# A nanobody against a Tenacibaculum sorting-domain protein

The surface at issue was a stretch of β-strands and their connecting loops, with hydrophobic side chains set among polar and charged ones. It belongs to a secretion system C-terminal sorting domain-containing protein from Tenacibaculum, and the sequence used may be only one domain of it. The binder was a 116-residue nanobody.

Target sequence: MVLSAFGVVIIENCACDATLSVGGGVLTKQKSPKLYQNIPNPFSSTSTIKYFLPHDINSAYMIFTNTVGKIISKINLEDRGEVELNINSDKLPVGVYHNTLIINNKKVDSKRMIIK

Starting nanobody: EVQLQASGGGLVQAGGSLRLSCAASRSLSDDATMGWYRQAPGKQRELVASIIGIGFTRYPDSVKGRFAISRDNAENTVYLQMNSLKPEDTAVYYCNTRYNRYEQFWGQGTQVTVSS

Co-folded model of the target and the binder:
Amino acid sequence: MVLSAFGVVIIENCACDATLSVGGGVLTKQKSPKLYQNIPNPFSSTSTIKYFLPHDINSAYMIFTNTVGKIISKINLEDRGEVELNINSDKLPVGVYHNTLIINNKKVDSKRMIIK
Amino acid sequence: EVQLQASGGGLVQAGGSLRLSCAASRSLSDDATMGWYRQAPGKQRELVASIIGIGFTRYPDSVKGRFAISRDNAENTVYLQMNSLKPEDTAVYYCNTRYNRYEQFWGQGTQVTVSS
């Protein structure tokens, strides 16, 4: 990021936020993928998992594993931007789980999910 | 191959409710994503609700809190409960099952018309 006294920055083709100073163009940053902690956590009936996916990725999915690493669910993530996923614990035993975000076949982040 | 039969559409006044049903021709896999999509004239088809695996659900902001997707594996049926309907919910509603990004099946549409 380069700032000058006149604040002029040439706008590049960007699908993200346009920001910065008077008289200048836009310094743009492509937001990184994010996986947020599910809320509530722990939970007993429902919880919400939020995540962000930039538009320039080829594939994304989320896997849910138990404590021994068994995959109990795999979800392909087709939407981009800020997304919410709701989970109901009706068919899951109480315990500790992990939800892992995979983008372009690489693990990006994982969060511990606790069903009480 | 799965054949999907959607039903339950109709004309309803704003503020009213409808329940859509989507019957599948064979057992629904726990790994399949079931979804409802809608398409208004001149618009692209958009996701309205999805349910995957053990009860993970997803809704766009436009219907969150008003629509609820559920699934009855014993009846091979997916439901969409639509409450607090608005004229902008007017569209043809389609159900869908997706096993992966390359294997999916669509039902016939059912018309939902919300009058003011």
């Amino acid at each position: 990021m380069v700032l000058s006294a006149f604040g002029v920055v040439i706008i590049e083709n960007c699908a993200c936020d346009a920001t910065l100073s008077v008289g200048g163009g836009v310094l743009t940053k492509q937001k990184s993928p994010k996986l947020y902690q599910n809320i509530p956590n722990p939970f007993s009936s429902t919880s919400t998992i939020k995540y962000f996916l930039p538009h320039d990725i080829n594939s994304a999915y989320m896997i849910f594993t138990n404590t021994v690493g068994k995959i109990i669910s795999k979800i392909n993530l087709e939407d981009r931007g800020e997304v919410e996923l709701n989970i109901n614990s009706d068919k899951l035993p109480v315990g500790v789980y992990h939800n892992t975000l995979i983008i372009n076949n690489k693990k990006v982040d994982s969060k511990r999910m606790i069903i009480k | 191959e799965v054949q999907l039969q959607a039903s339950g559409g109709g004309l309803v006044q704003a503020g009213g409710s409808l329940r859509l049903s989507c019957a599948a021709s064979r057992s629904l896999s726990d790994d399949a994503t079931m979804g409802w999509y809608r398409q208004a004239p001149g618009k692209q088809r958009e996701l309205v609700a999805s349910i995957i695996g053990i009860g993970f659900t997803r809704y766009p902001d436009s219907v969150k809190g008003r629509f609820a997707i559920s699934r009855d594996n014993a009846e091979n049926t997916v439901y969409l409960q639509m409450n607090s309907l608005k004229p902008e919910d007017t569209a043809v509603y389609y159900c869908n099952t997706r096993y992966n990004r390359y294997e999916q099946f669509w039902g016939q549409g059912t018309q939902v018309t919300v009058s003011s």

All structures and binding effects here were computed, and only experiments could confirm them. Residues are numbered sequentially along each chain, not by an antibody scheme. A script chose the edits, and each design was made from the running best and compared with it. The starting nanobody, the first running best, could not be placed reliably on the target.

## Design 1: I52V/I54L/T57E

With I52V/I54L/T57E, the binder was expected to bind less tightly. These CDR2 edits shortened one aliphatic side chain, moved the branch point of another and added a negative charge. Like its parent, the variant had no trustworthy placement, so no contacts could explain the loss.

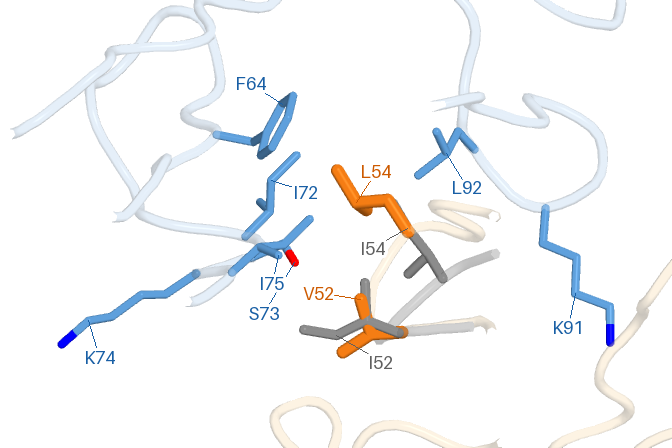
Binder edits I54L and I52V near target F64, S73 and I75, with old side chains gray, new ones orange and target residues blue. Dashes in these pictures mark polar contacts in a single prediction; a bond that most other predictions lack is treated as absent in the text.

## Design 2: I52L/I54D/N100S

The I52L/I54D/N100S variant was predicted to be impaired in binding. Binder position 52 stayed hydrophobic, 54 became acidic, and 100 in CDR3 traded an amide for a smaller hydroxyl. The docking remained uncertain, and the edits could not be judged separately.

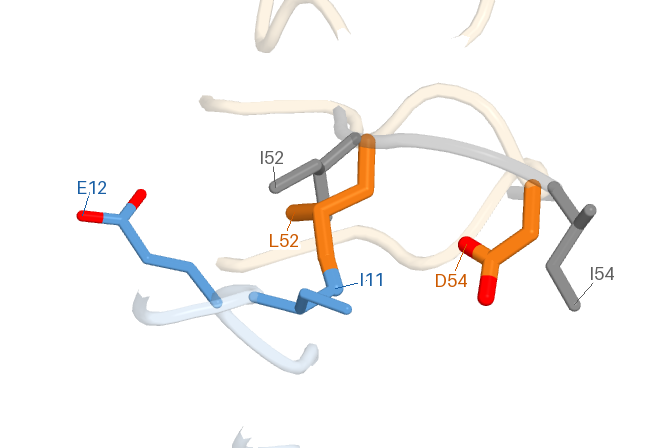
I54D and I52L with target I11 and E12, the old binder laid onto the new pose.

## Design 3: F56Y/R98A

F56Y/R98A was a probable impairment on the target. It added a hydroxyl to a CDR2 ring and removed a long, positive side chain from CDR3. Without a dependable model of the complex, I could not say which mattered.

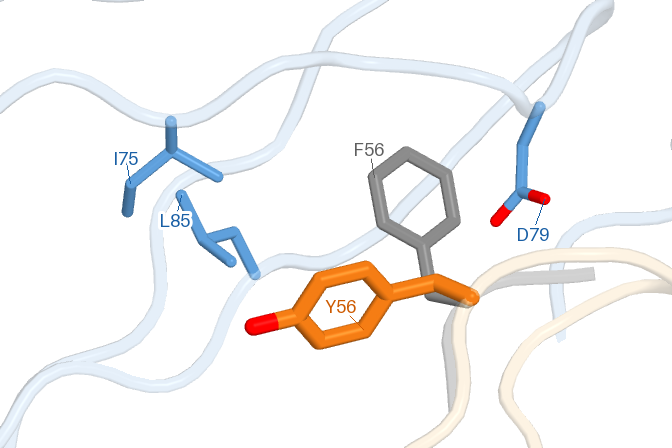
F56Y with target I75, D79 and L85, the old binder laid onto the new pose.

## Design 4: F56K/R98F/R101I

Under F56K/R98F/R101I, modelled binding was worse. The CDR2 phenylalanine gave way to a charged residue, while CDR3 exchanged its arginines for hydrophobic ones. This reshuffling of charge left the binding mode unresolved.

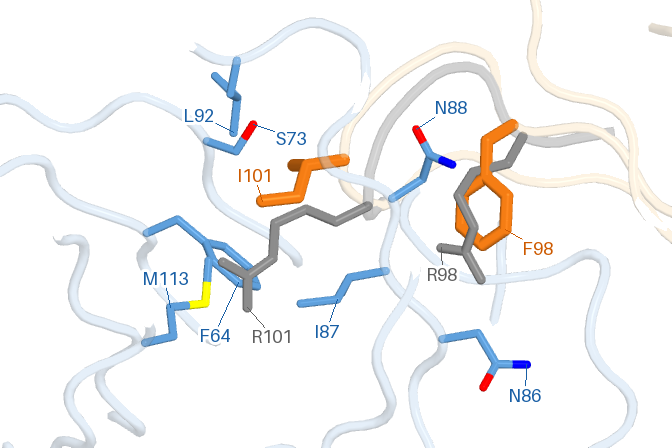
R101I and R98F with target F64, I87 and L92, the old binder laid onto the new pose.

## Design 5: R58G

With R58G in place, the binder plausibly bound less well, by prediction. As a lone edit, it suggested that CDR2 benefited from a side chain here. The uncertain docking could not distinguish lost charge or reach from glycine's added flexibility.

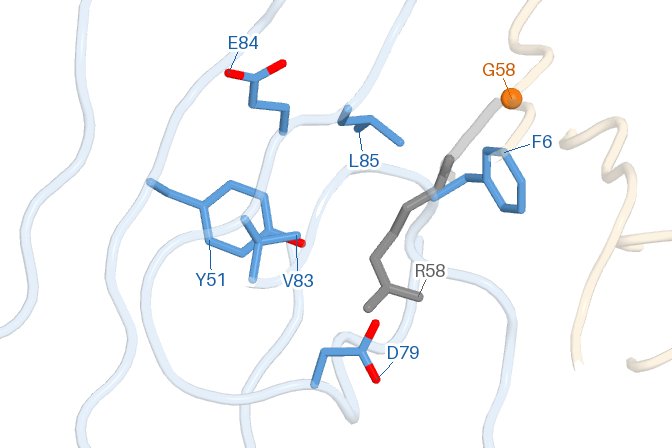
R58G with target D79, V83, E84 and L85.

## Design 6: F56L/R58Y/Y59L

The F56L/R58Y/Y59L binder was expected to bind less tightly. Leucines replaced the rings at binder positions 56 and 59, and a neutral aromatic replaced the arginine between them. Again there was no credible interface to inspect.

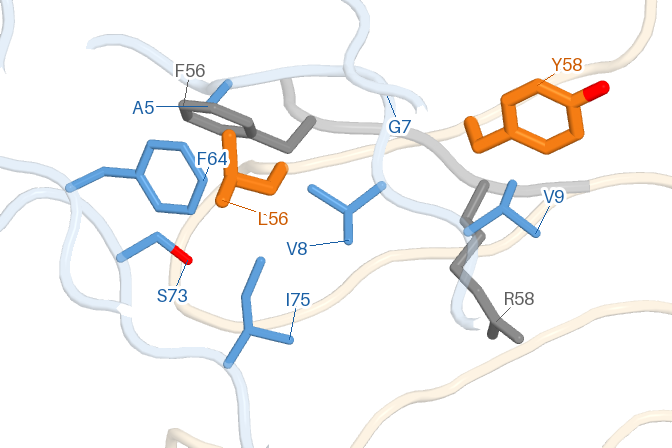
F56L and R58Y with target V8, F64 and I75.

## Design 7: I52L/I54Q/R101N

For I52L/I54Q/R101N, computed binding was impaired. Alongside a conservative aliphatic swap, it put neutral amides in place of a CDR2 hydrophobe and a CDR3 charge. Its position on the target stayed in doubt, as did the cause.

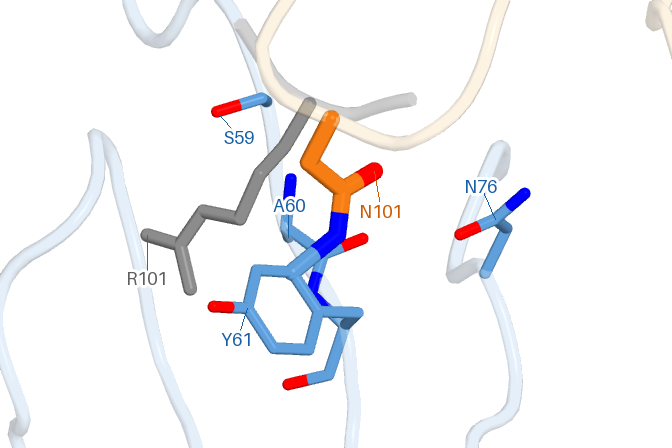
R101N with target S59, Y61 and N76, the old binder laid onto the new pose.

## Design 8: I52P/I54F/N100S

I52P/I54F/N100S was predicted to be a probable impairment. Proline restricts the backbone and removes its amide hydrogen, and phenylalanine needs extra room. Either might have disturbed CDR2, but no reliable complex emerged to test that idea or the CDR3 serine's role.

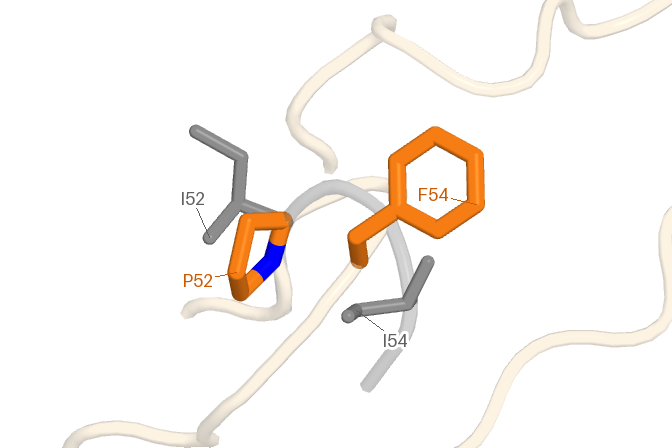
I54F and I52P, the old binder laid onto the new pose, with no target residue close enough to draw.

## Design 9: R98I

Under R98I, predicted binding was worse. This isolated edit indicated that arginine suited this CDR3 position better than a branched hydrophobe, although no partner could be identified. The starting nanobody remained the running best.

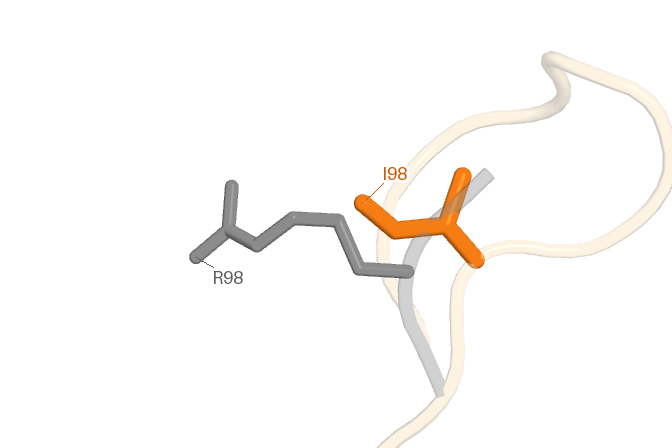
R98I, the old binder laid onto the new pose, with no target residue close enough to draw.

## Design 10: I52L/R58K

With I52L/R58K in place, the binder was predicted to bind better, and it became the running best. It also settled into an interpretable pose. Binder L52 rested against target I75, while binder K58 formed a salt bridge with target D79 and lay against L85.

Lysine seemed well matched to that spot, offering methylenes to a hydrophobic strand residue and a positive tip to an acidic loop. Arginine can do similar things, however, and I52L had already appeared in unsuccessful combinations, so neither edit could take the credit alone.

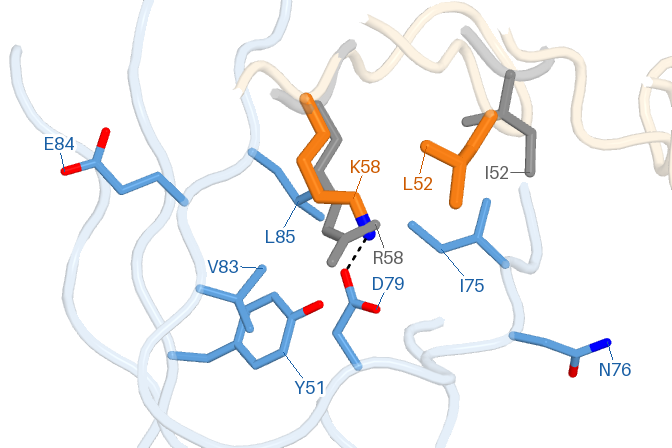
R58K and I52L with target I75, D79 and L85.

## Design 11: G53L/T57G

With G53L/T57G, the binder was expected to bind far less tightly, and the defined pose was lost. Binder G53 had just grazed target S73 and I75, where a leucine may not have fitted. Binder T57 had hydrogen-bonded through its backbone to both the backbone and side chain of target N86. Glycine can make those bonds too, but its flexibility may have loosened the segment.

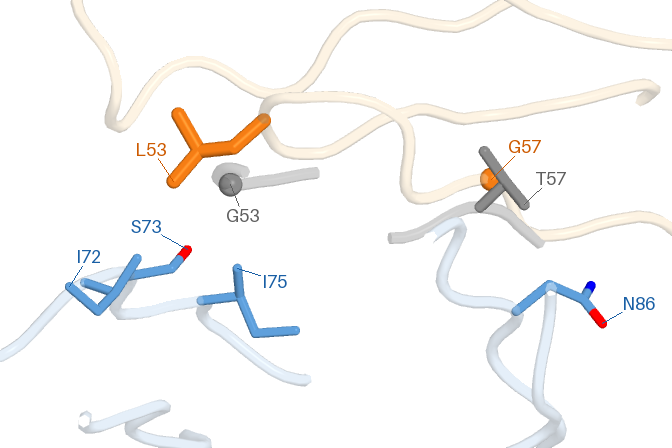
T57G and G53L with target S73, I75 and N86, the variant laid onto the earlier design's pose.

## Design 12: L52M/I54L/G55N

The L52M/I54L/G55N variant was greatly improved in predicted binding and became the running best. Binder G55 had only brushed target N86, I87 and N88. Its replacement, N55, paired backbone to backbone with target N88, hydrogen-bonded with that residue's side chain, reached the backbone of N88 and D90 with its own amide, and leaned on L92. Binder M52 kept target I75 and added L85.

There were losses too. Binder I54 had contacted target I72, S73 and L92, with a backbone hydrogen bond to S73, whereas L54 only skimmed N88. Binder T57 lost its bond to the target N86 side chain. I inferred that asparagine, both donor and acceptor, suited the polar end of this strand, though no design isolated it.

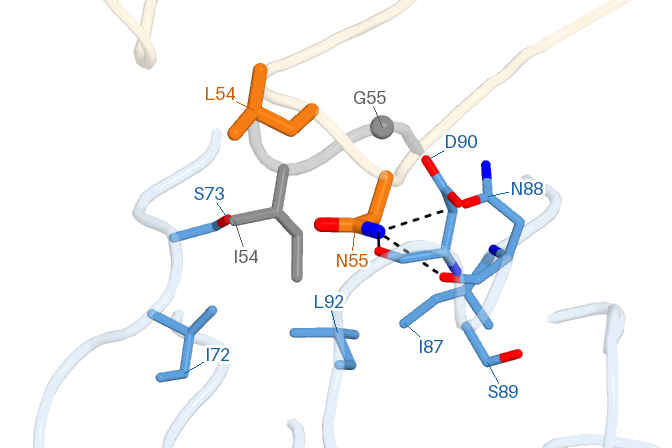
G55N and I54L with target S73, N88, D90 and L92.

## Design 13: L54R/K58V/R98L

L54R/K58V/R98L was, by prediction, a probable impairment, and a large one. The nanobody took a different pose, in which R54 found no stable partner. Binder V58 lay against target I75, L85 and I87 but could not keep lysine's salt bridge to D79. Binder L98 touched target K74, whereas R98 had paired with E78.

The added hydrophobic contact apparently did not repay the lost charge pairs. That reading agreed with the earlier single edits at 58 and 98, although the changed pose complicated it.

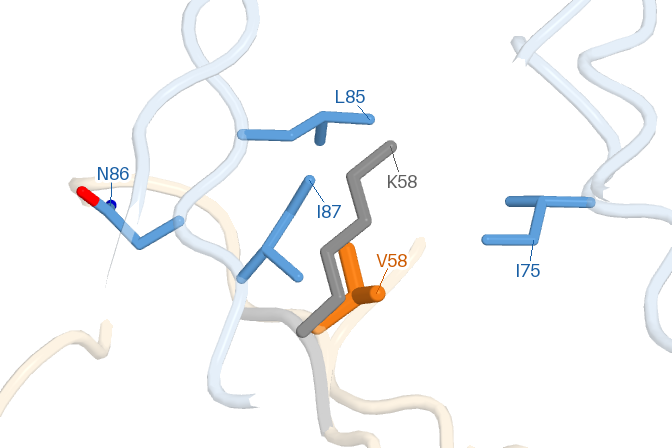
K58V with target I75, L85 and I87, the old binder laid onto the new pose.

## Design 14: M52L

Under M52L, modelled binding was better, and this design became the running best. Leucine touched the same target residues as methionine, I75 and L85, so the local contacts did not explain the gain.

Elsewhere, binder D31 in CDR1 came to lie against target K74 and hydrogen-bond to its backbone, and the backbone of binder Y99 bonded to target N76. Binder N55 gave up its bonds to the target N88 side chain while keeping those to the backbone. The less flexible leucine may have seated the loops a little differently. The result also suggested that design 12 had improved despite its methionine.

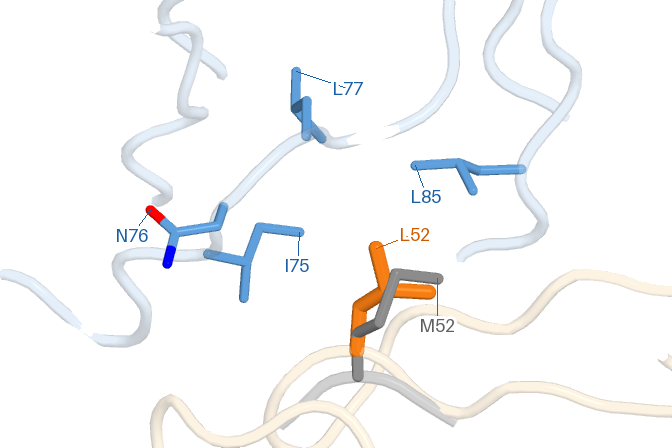
M52L with target I75, N76, L77 and L85.

## Design 15: D31T/F56W/Y59N

With D31T/F56W/Y59N in place, the computed binding was far worse. Binder F56 had sat among target I49, F64, I75 and I87, and W56 kept these while also reaching M62, L85 and N99. However, binder T31 lost the hydrogen bond to target K74 and most of that contact, and N59 lost tyrosine's slight touch on target N86.

CDR3 suffered as well: R98 no longer packed against target E78, and the backbone bonds from Y99 to target N76 and R101 to target E78 disappeared. The larger ring may have displaced the other loops, or losing D31 may have released them. Either way, broader contact at one position did not ensure a better design.

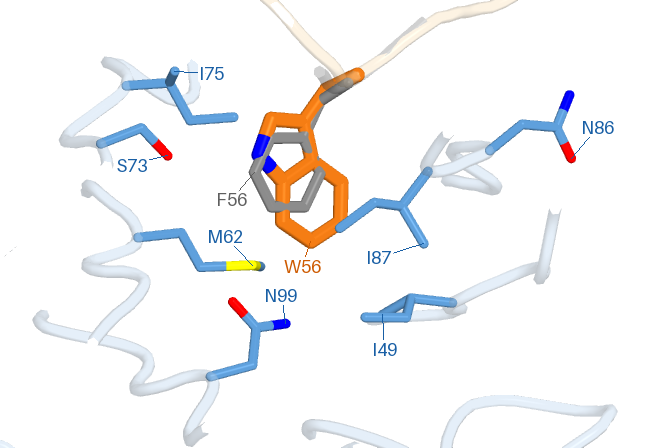
F56W with target I49, M62, I75, I87 and N99.

## Design 16: L54I/R101K

With L54I/R101K, the binder was expected to bind less tightly. Both isomers at binder position 54 merely grazed target S73, and K101 kept the backbone hydrogen bond that R101 had made to target E78. The visible loss was remote, as binder D31 let go of target K74. That may have contributed, but the contacts did not show how these conservative edits caused it.

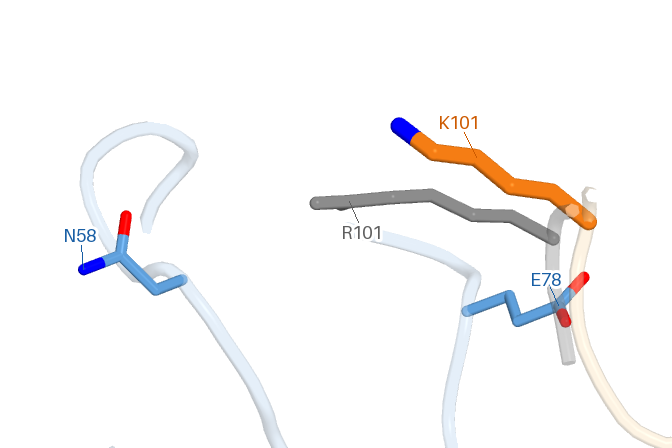
R101K with target N58 and E78.

## Design 17: L52A/T57W

The L52A/T57W variant was severely impaired in predicted binding, and its pose shifted. Binder A52 still touched target I75 but no longer reached L85. Binder W57 kept the backbone pairing with target N86, added a bond to its side chain and spread over T46, N86, I87 and N88.

Meanwhile binder F56 left target I49 and picked up S73 and L85, and binder D31 lost target K74. Shrinking one side chain and enlarging another probably reseated the nanobody less favorably.

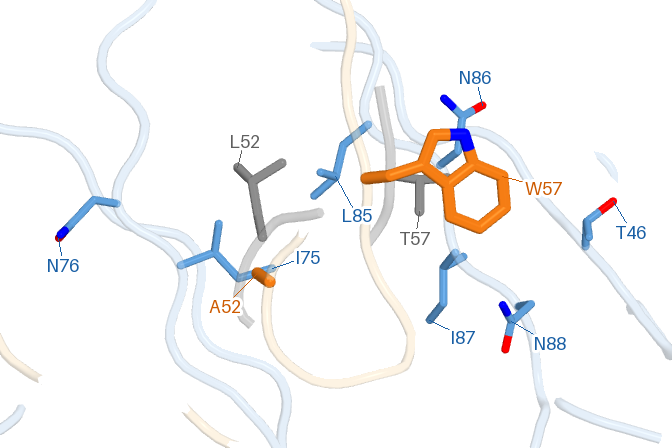
T57W and L52A with target T46, I75, L85, N86 and N88.

## Design 18: D31G/T57I

D31G/T57I was a probable large impairment in the model. Binder G31 had no side chain to bond to the target K74 backbone and retained only a glancing contact. Binder I57 preserved the backbone pairing with target N86. The missing aspartate was the more visible explanation, but putting a hydrophobe near the target's asparagines may also have cost something.

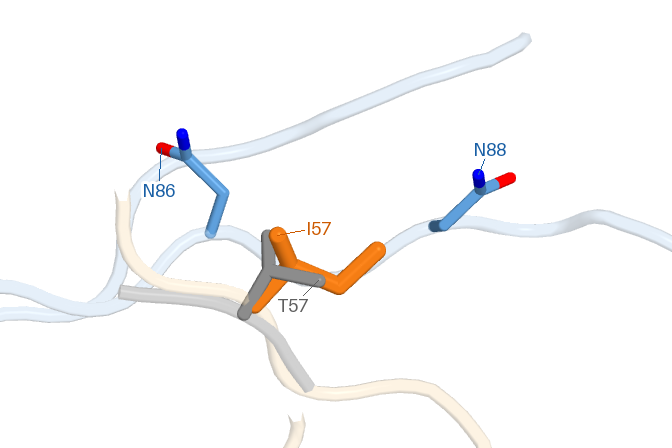
T57I with target N86 and N88.

## What the target wants from a binder

The best design overall was design 14, carrying I52L/I54L/G55N/R58K. It was predicted to bind far better than the start, with moderate confidence in the modelled interface.

Final nanobody: EVQLQASGGGLVQAGGSLRLSCAASRSLSDDATMGWYRQAPGKQRELVASILGLNFTKYPDSVKGRFAISRDNAENTVYLQMNSLKPEDTAVYYCNTRYNRYEQFWGQGTQVTVSS

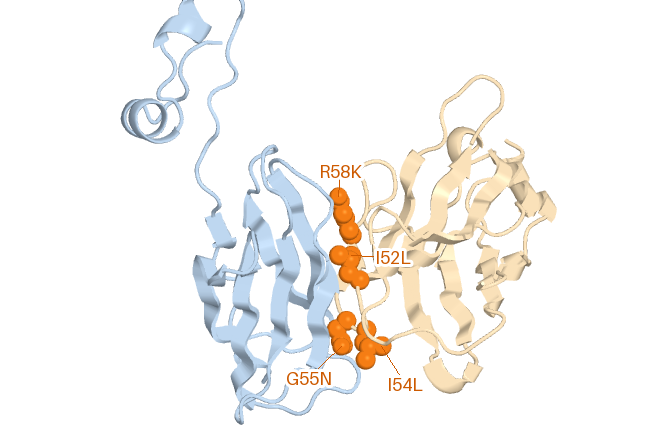
The whole final complex, with the target pale blue, the binder pale orange and side chains that differ from the start shown as orange spheres.

The predictions favored a CDR2 that covered the hydrophobic patch and paired with the strand beside it. Binder L52 lay on target I75 and L85, where leucine outperformed methionine, and binder F56 sat among target I49, F64, I75 and I87. Binder N55 supplied a small amide for the target backbone at N88 and D90, while T57 paired its backbone with target N86. Position 54 made little contact.

Around that core, the models favored long, positive side chains facing the target's acids: binder K58 to D79, R98 to E78 and framework K64 to E84, the last never tested by an edit. Binder D31 held the target K74 backbone, a contact lost in several weaker designs, and the backbones of binder Y99 and R101 engaged target N76 and E78.

The predictions argued most directly against removing the positive side chains at 58 and 98. Designs that enlarged G53, shrank L52 or replaced D31, F56 or T57 also fared worse, though always with other edits present. Above all, they did not reward extra hydrophobic contact that came with the loss of salt bridges and hydrogen bonds around the patch.